Student: The target is ribosome maturation factor RimM from Chloroflexota: MSHGADEKHQANPKVLVGIILGTKGVYGELKIQPHTDNLDRFLPGSKLLLLDELVEIEHSRFERGNYIVKINNIDTLEQARDLQGDILEIHSEYLSSTSTDVYYYYHILDMDVWTRDGEYLGKISEIISTGSNDVYVVSGEGRDILIPALSEVVLDVDVDVRKMVVNLQEFL

The starting nanobody, numbered sequentially, is: DVQLQESGGGLVQAGGSLRLSCAASGSSLSNLLVGWWRQAPGKEREFVARIVLAISTRLADSVKGRFTISIDSAENTLALQMNRLKPEDTAVYYCFAAYLRDYWGQGTQVTVSS

Backbone model:
């Protein structure tokens, strides 16, 4: 079975993702200079390290070369101001998966999968990267089904209600 | 279409071994989810083992340590090596493949006598 962290002799160094330049507004938003070419690190739901604690991005937007980010539980100007100059990091073990991959893994796995016609297919039990597109294994209804993450196949994904709608029409 | 044909079933004493084989045509097994399901009389079909895209391998908890699943890419065949067989392993074993739809073999009987 695949594991997140491993108990072997692994080092788990931290990698810089961004620098907090200052604040925006009075409700706790932070101005972040990105230090990664993977911009998915700043998407809502992404989990990063701030002061060695795991935090989650609530929402973000890109403005004039920087991200404006709201982190959960940082709700006031005073809280945000105290973070100026601090850094956002990620453990190196997560570099083989982007912040999108971390969000994706936690929110896509176990998602209920339905056809457009309302047939329940099961739950996503495994996500496999192939180099071109992800592939989902859907299990739990007496068979496994393999669903490629292609726009003509995956019609809708709702992470809040944990539902995916797919098209299983034969390809010709 | 993918077509699957099983072989290698039969009667074996408890504690014995058996190797099932599944020949596939119509697509490379490396491009599919492939595996084995089994169905004992009066019971629902149950998962035994799978390999997905020649990358990810999983086995049911009841057969871990006893069964091994593998692909021979040159022959385009799927194999299930079954060791330390128990009477509870008695079932019809189905070769299975899937992409957007599922494909099933006709099944091969495995009977484990006590």
């Amino acid at each position: 079975m695949s594991h997140g962290a491993d108990e072997k002799h692994q080092a788990n160094p931290k990698v810089l993702v961004g620098i907090i330049l200052g604040t925006k507004g009075v409700y706790g938003e932070l101005k972040i200079q990105p230090h990664t070419d993977n911009l998915d690190r700043f998407l809502p739901g992404s989990k990063l390290l701030l002061l060695d604690e795991l935090v989650e991005i609530e929402h973000s937007r890109f403005e004039r070369g920087n991200y404006i980010v709201k982190i959960n539980n940082i709700d006031t100007l005073e809280q945000a101001r105290d973070l100026q100059g601090d850094i956002l990091e990620i453990h190196s073990e997560y570099l083989s998966s982007t912040s999108t991959d971390v969000y994706y893994y936690y929110h896509i796995l176990d998602m209920d999968v339905w056809t457009r016609d309302g047939e329940y297919l099961g739950k996503i039990s495994e996500i496999i990267s192939t180099g071109s597109n992800d592939v989902y294994v859907v299990s739990g209804e007496g068979r496994d089904i393999l669903i490629p993450a292609l726009s003509e196949v995956v019609l809708d994904v709702d992470v809040d209600v944990r539902k995916m709608v797919v098209n299983l029409q034969e390809f010709l | 279409d993918v077509q699957l044909q099983e072989s290698g079933g039969g009667l074996v004493q408890a504690g014995g071994s058996l190797r099932l084989s599944c020949a596939a045509s119509g697509s490379s097994l490396s491009n599919l989810l492939v595996g084995w399901w089994r169905q004992a009389p009066g019971k629902e079909r149950e998962f035994v083992a799978r390999i997905v895209l020649a990358i990810s391998t999983r086995l049911a908890d009841s057969v871990k340590g006893r069964f091994t699943i593998s692909i021979d890419s040159a022959e385009n065949t799927l194999a299930l090596q079954m060791n330390r067989l128990k009477p509870e392993d008695t079932a019809v074993y189905y070769c299975f493949a899937a992409y957007l739809r599922d494909y099933w073999g006709q099944g091969t009987q495995v009977t484990v006598s006590s």

Tutor: Every structure and outcome here comes from computation, with nothing measured in an experiment.

Student: Does the L53R variant hold on to the target more tightly?

Tutor: Seemingly not; its predicted grip loosens sharply. L53 in CDR2 rests against the target's V135 and L146, while the arginine variant has no reliable pose. That greasy patch probably accommodates a charge poorly.

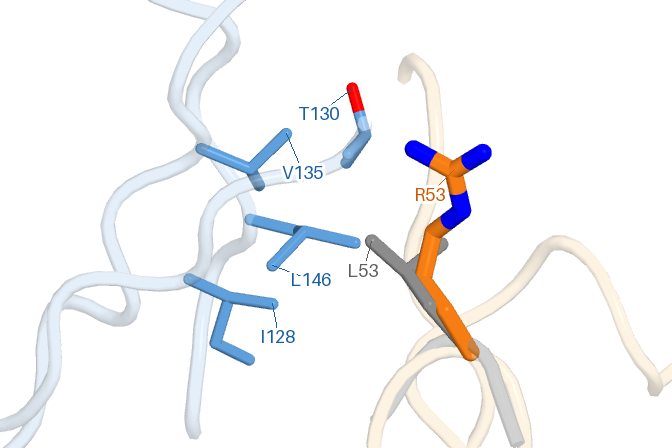
L53R laid onto the parent's pose near target I128, T130, V135 and L146, with the old side chain gray, the new orange and target residues blue. These views use one predicted model apiece and draw its polar contacts as dashes; a bond that most other predictions lack is treated as absent in the text.

Student: Would I55L+Y99H strengthen the grip?

Tutor: No, the predicted grip is far weaker. I55 in CDR2 touches target I128. Y99 in CDR3 lies against target L146 and P148 and makes a backbone hydrogen bond with L146. The variant cannot be placed confidently, and either swap could be responsible.

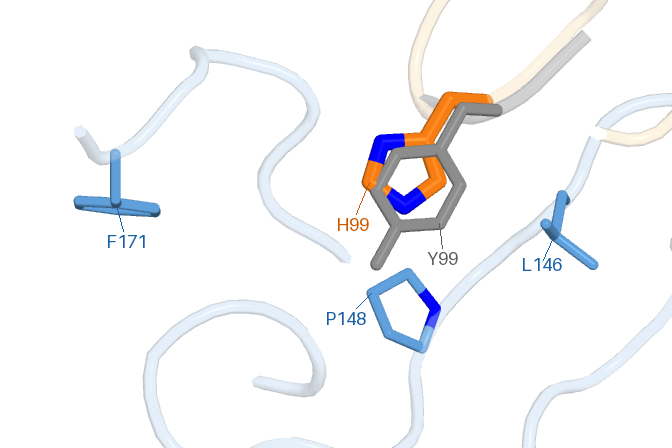
Y99H with target L146, P148 and F171.

Student: Would A98S tighten or loosen the grip?

Tutor: Tighten it, according to the prediction. A98 in CDR3 only grazes target D144, I145 and L146. Serine sits against I145 and hydrogen-bonds to the backbone of L146. The binder's Y99 lets go of L146, and its L100 takes over the backbone pairing. The added hydroxyl plausibly anchors the loop along this target strand. This variant becomes the parent.

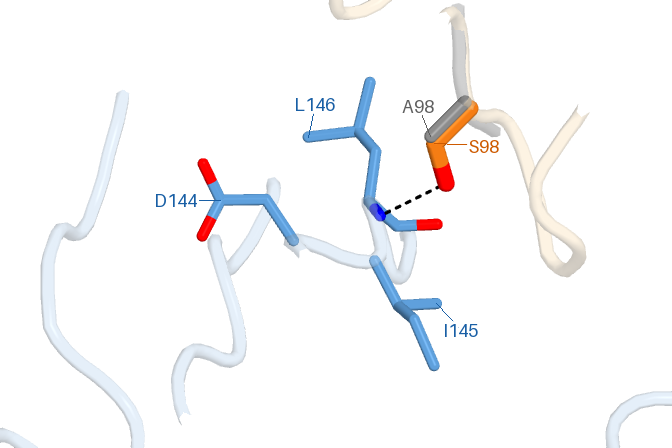
A98S with target D144, I145 and L146.

Student: Does S98D compromise recognition?

Tutor: Yes, predicted recognition suffers badly, with no dependable pose. Aspartate lacks serine's hydrogen-bond donor and would bring a negative charge near target D144, and both changes could hurt.

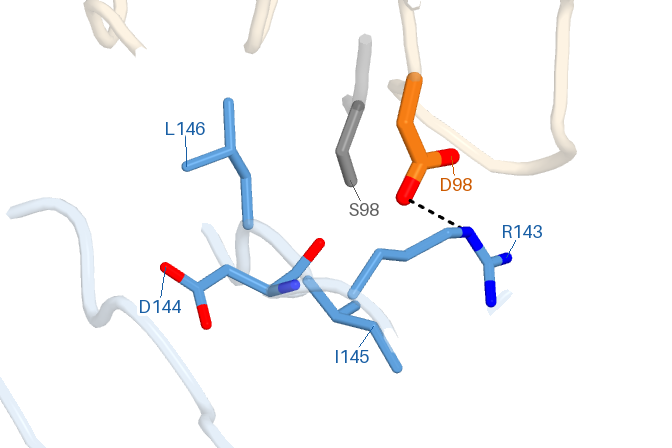
S98D with target R143, D144, I145 and L146.

Student: Is L32W+Y99I a stronger binder than the parent, or a weaker one?

Tutor: A much weaker one, as modelled. L32 in CDR1 just brushes target L146, and Y99 now leans on target P148. Tryptophan adds bulk and isoleucine removes a ring, but without a credible pose or separate swaps, the cause stays open.

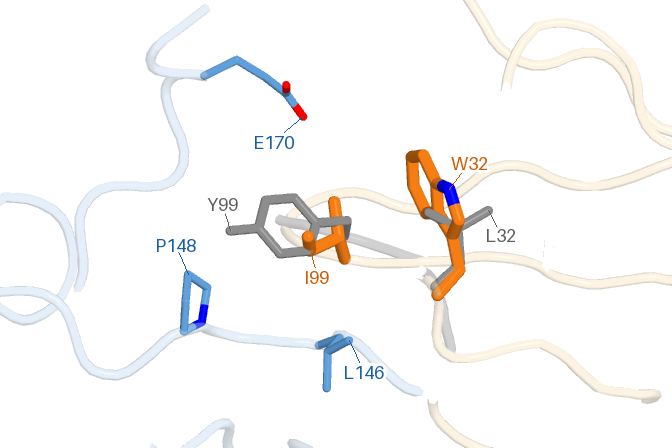
L32W+Y99I laid onto the parent's pose, with target L146, P148 and E170.

Student: Does V52M+Y99L hold on more tightly?

Tutor: Seemingly not; the computed grip is far looser and the pose uncertain. V52 in CDR2 nestles among target I128, V137 and L146, where a longer methionine may not fit. Losing the Y99 ring against P148 could equally explain it.

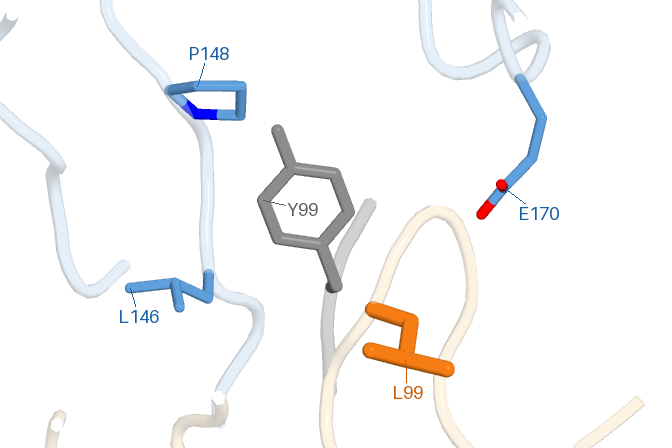
V52M+Y99L laid onto the parent's pose, showing position 99 with target L146, P148 and E170.

Student: Would R101S strengthen the grip?

Tutor: No, it greatly weakens predicted binding and leaves no reliable pose. R101 in CDR3 only skims target E170, so its contacts hardly explain this. Attraction between their opposite charges may matter.

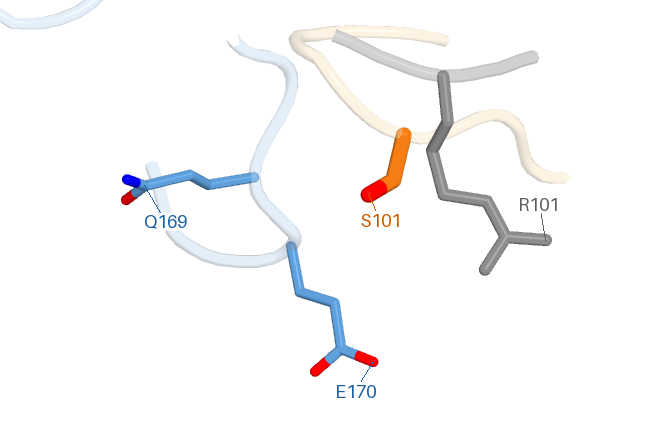
R101S with target Q169 and E170.

Student: Would L33G+S98I tighten or loosen it?

Tutor: Loosen it considerably, in the prediction. L33 in CDR1 covers target V137, D144 and L146, whereas glycine scarcely reaches L146. I98 touches target D144, I145 and L146 but lacks serine's hydrogen bond, and backbone pairing returns from the binder's L100 to Y99. Its V52 also loses target V137, and F96 loses D144. Thinner packing and the missing hydroxyl may both contribute.

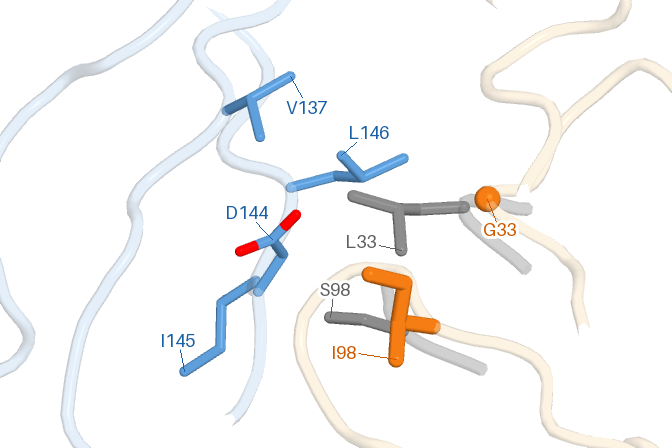
L33G+S98I with target V137, D144, I145 and L146.

Student: Does S98T compromise recognition?

Tutor: Yes, severely in the model, which finds no convincing pose. Threonine keeps the hydroxyl that bonds to target L146 but adds a methyl branch, suggesting there is little spare room beside the strand.

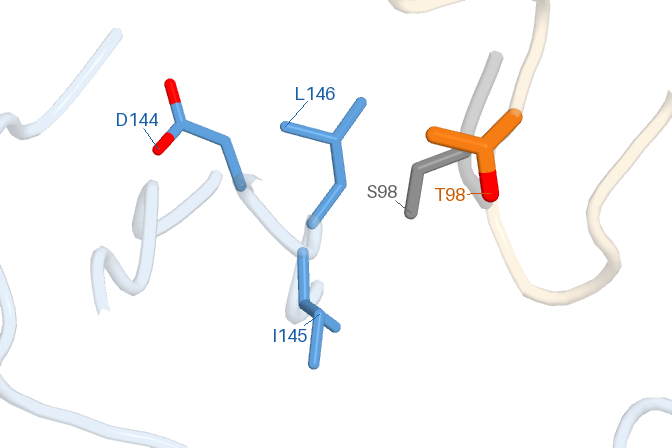
S98T with target D144, I145 and L146.

Student: Is R50L+L100V stronger or weaker than the parent?

Tutor: Far weaker by prediction, with no trustworthy pose. R50 in CDR2 forms salt bridges with target E126 and D144, which leucine cannot make. L100 pairs with the target's L146 backbone and touches P148, V153 and E170, which shorter valine might not reach. This round cannot divide the blame.

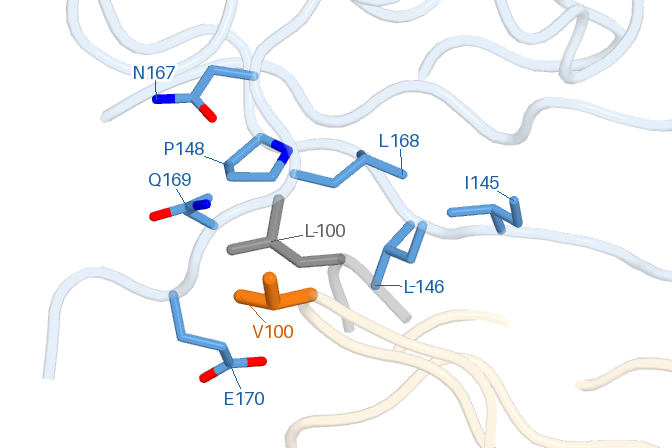
R50L+L100V laid onto the parent's pose, showing position 100 with target I145, L146, P148, L168 and E170.

Student: Does R50S hold on more tightly?

Tutor: Seemingly not; predicted binding falls steeply and the pose is unresolved. Here R50 changes alone, so its long, positive side chain appears important for bridging target E126 and D144.

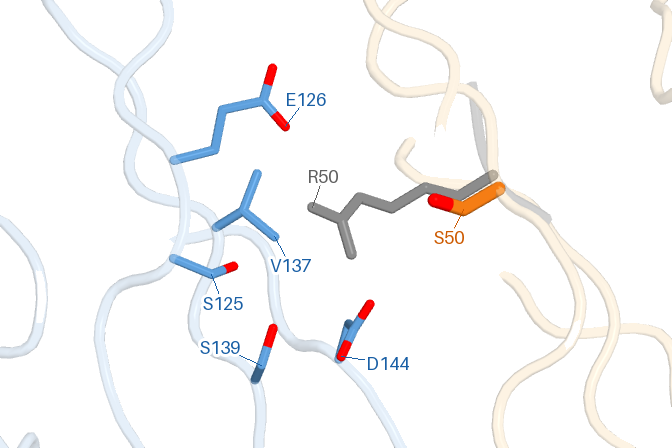
R50S with target S125, E126, V137, S139 and D144.

Student: Would Y99R strengthen the grip?

Tutor: No, the modelled grip weakens greatly, without a settled pose. Aromatic rings stack well on proline, and flexible, charged arginine probably cannot replace tyrosine against target P148. That would fit the earlier losses with histidine, isoleucine and leucine, though those came with other swaps.

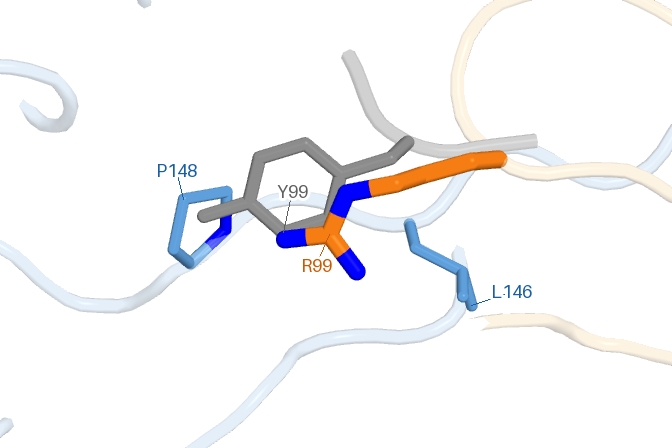
Y99R with target L146 and P148.

Student: Would R58Y+D102E tighten or loosen the grip?

Tutor: Tighten it, the prediction says. R58 in CDR2 touches target E126, while tyrosine finds no lasting partner. D102 in CDR3 hardly meets target R143, but the longer glutamate lies against it and forms a salt bridge. That extra reach is a plausible cause, although neither swap appears alone. Both carry forward into the new parent.

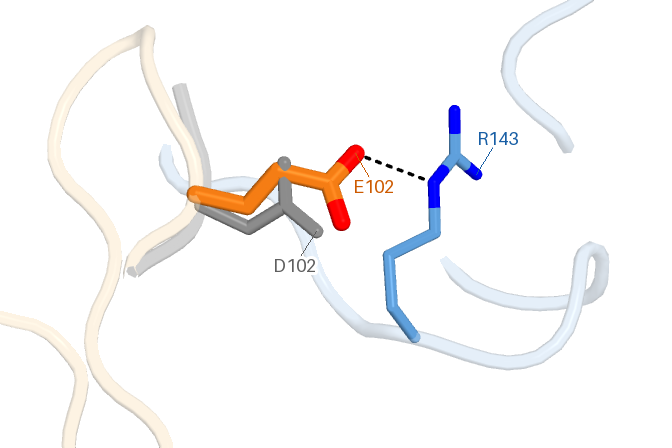
D102E with target R143, the old binder laid onto the new pose.

Student: Does S98A+E102Q compromise recognition?

Tutor: Yes, predicted recognition drops sharply. Alanine loses the contact with target I145 and the hydrogen bond to L146. Neutral glutamine still touches target R143 but forms no salt bridge. Backbone pairing with L146 shifts from the binder's L100 to Y99, and framework R45 loses its hydrogen bond to target G142. New contacts, Y99 with target L146 and L100 with I147, apparently cannot compensate.

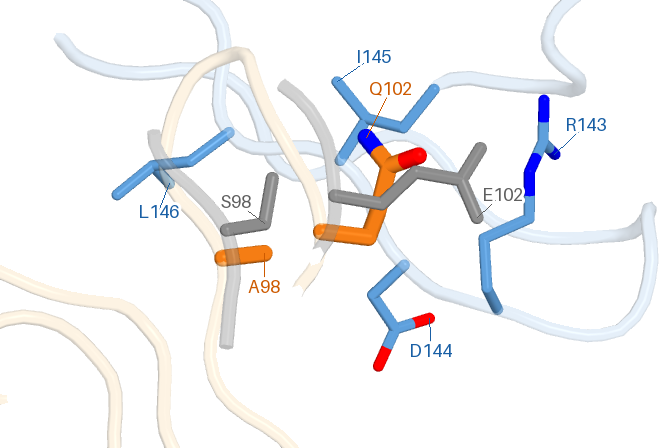
S98A+E102Q with target R143, D144, I145 and L146.

Student: Is S28N+A54D stronger or weaker than the parent?

Tutor: Neither; it is predicted to bind about equally. Position 28 in CDR1 and position 54 in CDR2 make no persistent target contact before or after, which may explain the tolerance. The binder's L100 gains contact with target I147 without evident benefit, and the parent stays.

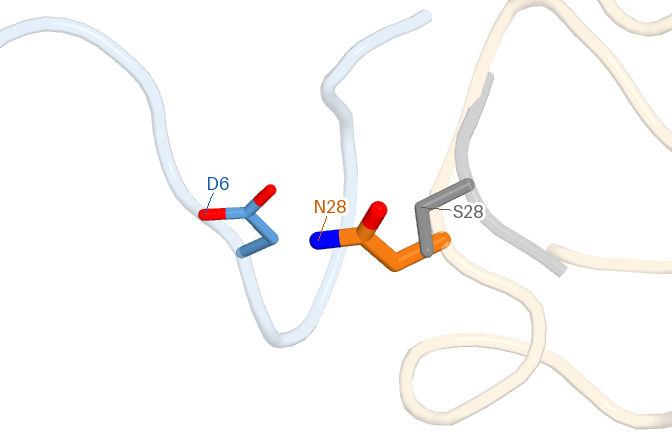
S28N with target D6.

Student: Does N31D+T57I hold on more tightly?

Tutor: Seemingly not; its computed grip stays similar. Position 31 in CDR1 has no stable target contact with either residue. T57 in CDR2 grazes target Y27, E29 and R61, and isoleucine gives up those apparently dispensable touches. The parent stays.

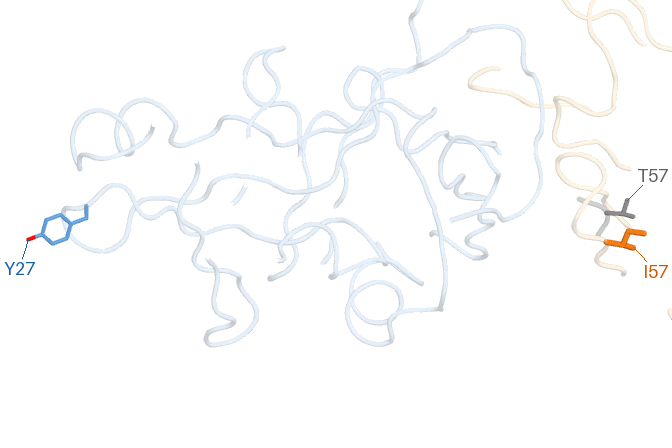
T57I with target Y27.

Student: Which design comes out best overall?

Tutor: The one carrying R58Y+A98S+D102E. It is predicted to bind far better than the start, with moderate confidence in its interface: DVQLQESGGGLVQAGGSLRLSCAASGSSLSNLLVGWWRQAPGKEREFVARIVLAISTYLADSVKGRFTISIDSAENTLALQMNRLKPEDTAVYYCFASYLREYWGQGTQVTVSS

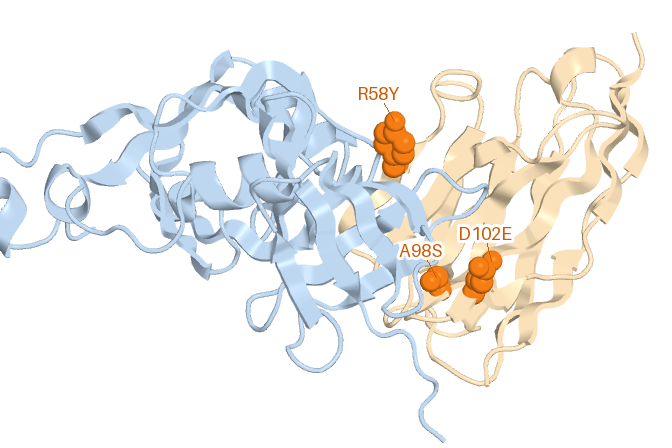
The whole final complex, target pale blue and binder pale orange, with side chains that differ from the start as orange spheres.

Student: What does this target want from a binder?

Tutor: The predictions favor hydrophobic side chains at binder positions 33, 52, 53 and 55, covering target I128, V135, V137 and L146. Along the target strand from I145 to P148, they favor a small, unbranched hydrogen-bond donor in S98, the ring of Y99, and L100 pairing backbone to backbone.

Around that core they favor complementary charges: binder R50 for target E126 and D144, R101 for E170, which becomes a salt bridge in the final model, and E102 for R143. The binder's W37, F96 and W104 also flank R143.

They disfavor arginine at 53 or 99, anything tried that is larger than serine at 98, and removing the charge at 50 or 101. Binder positions 28, 31, 54 and 57 look tolerant, with no predicted gain from the swaps tried.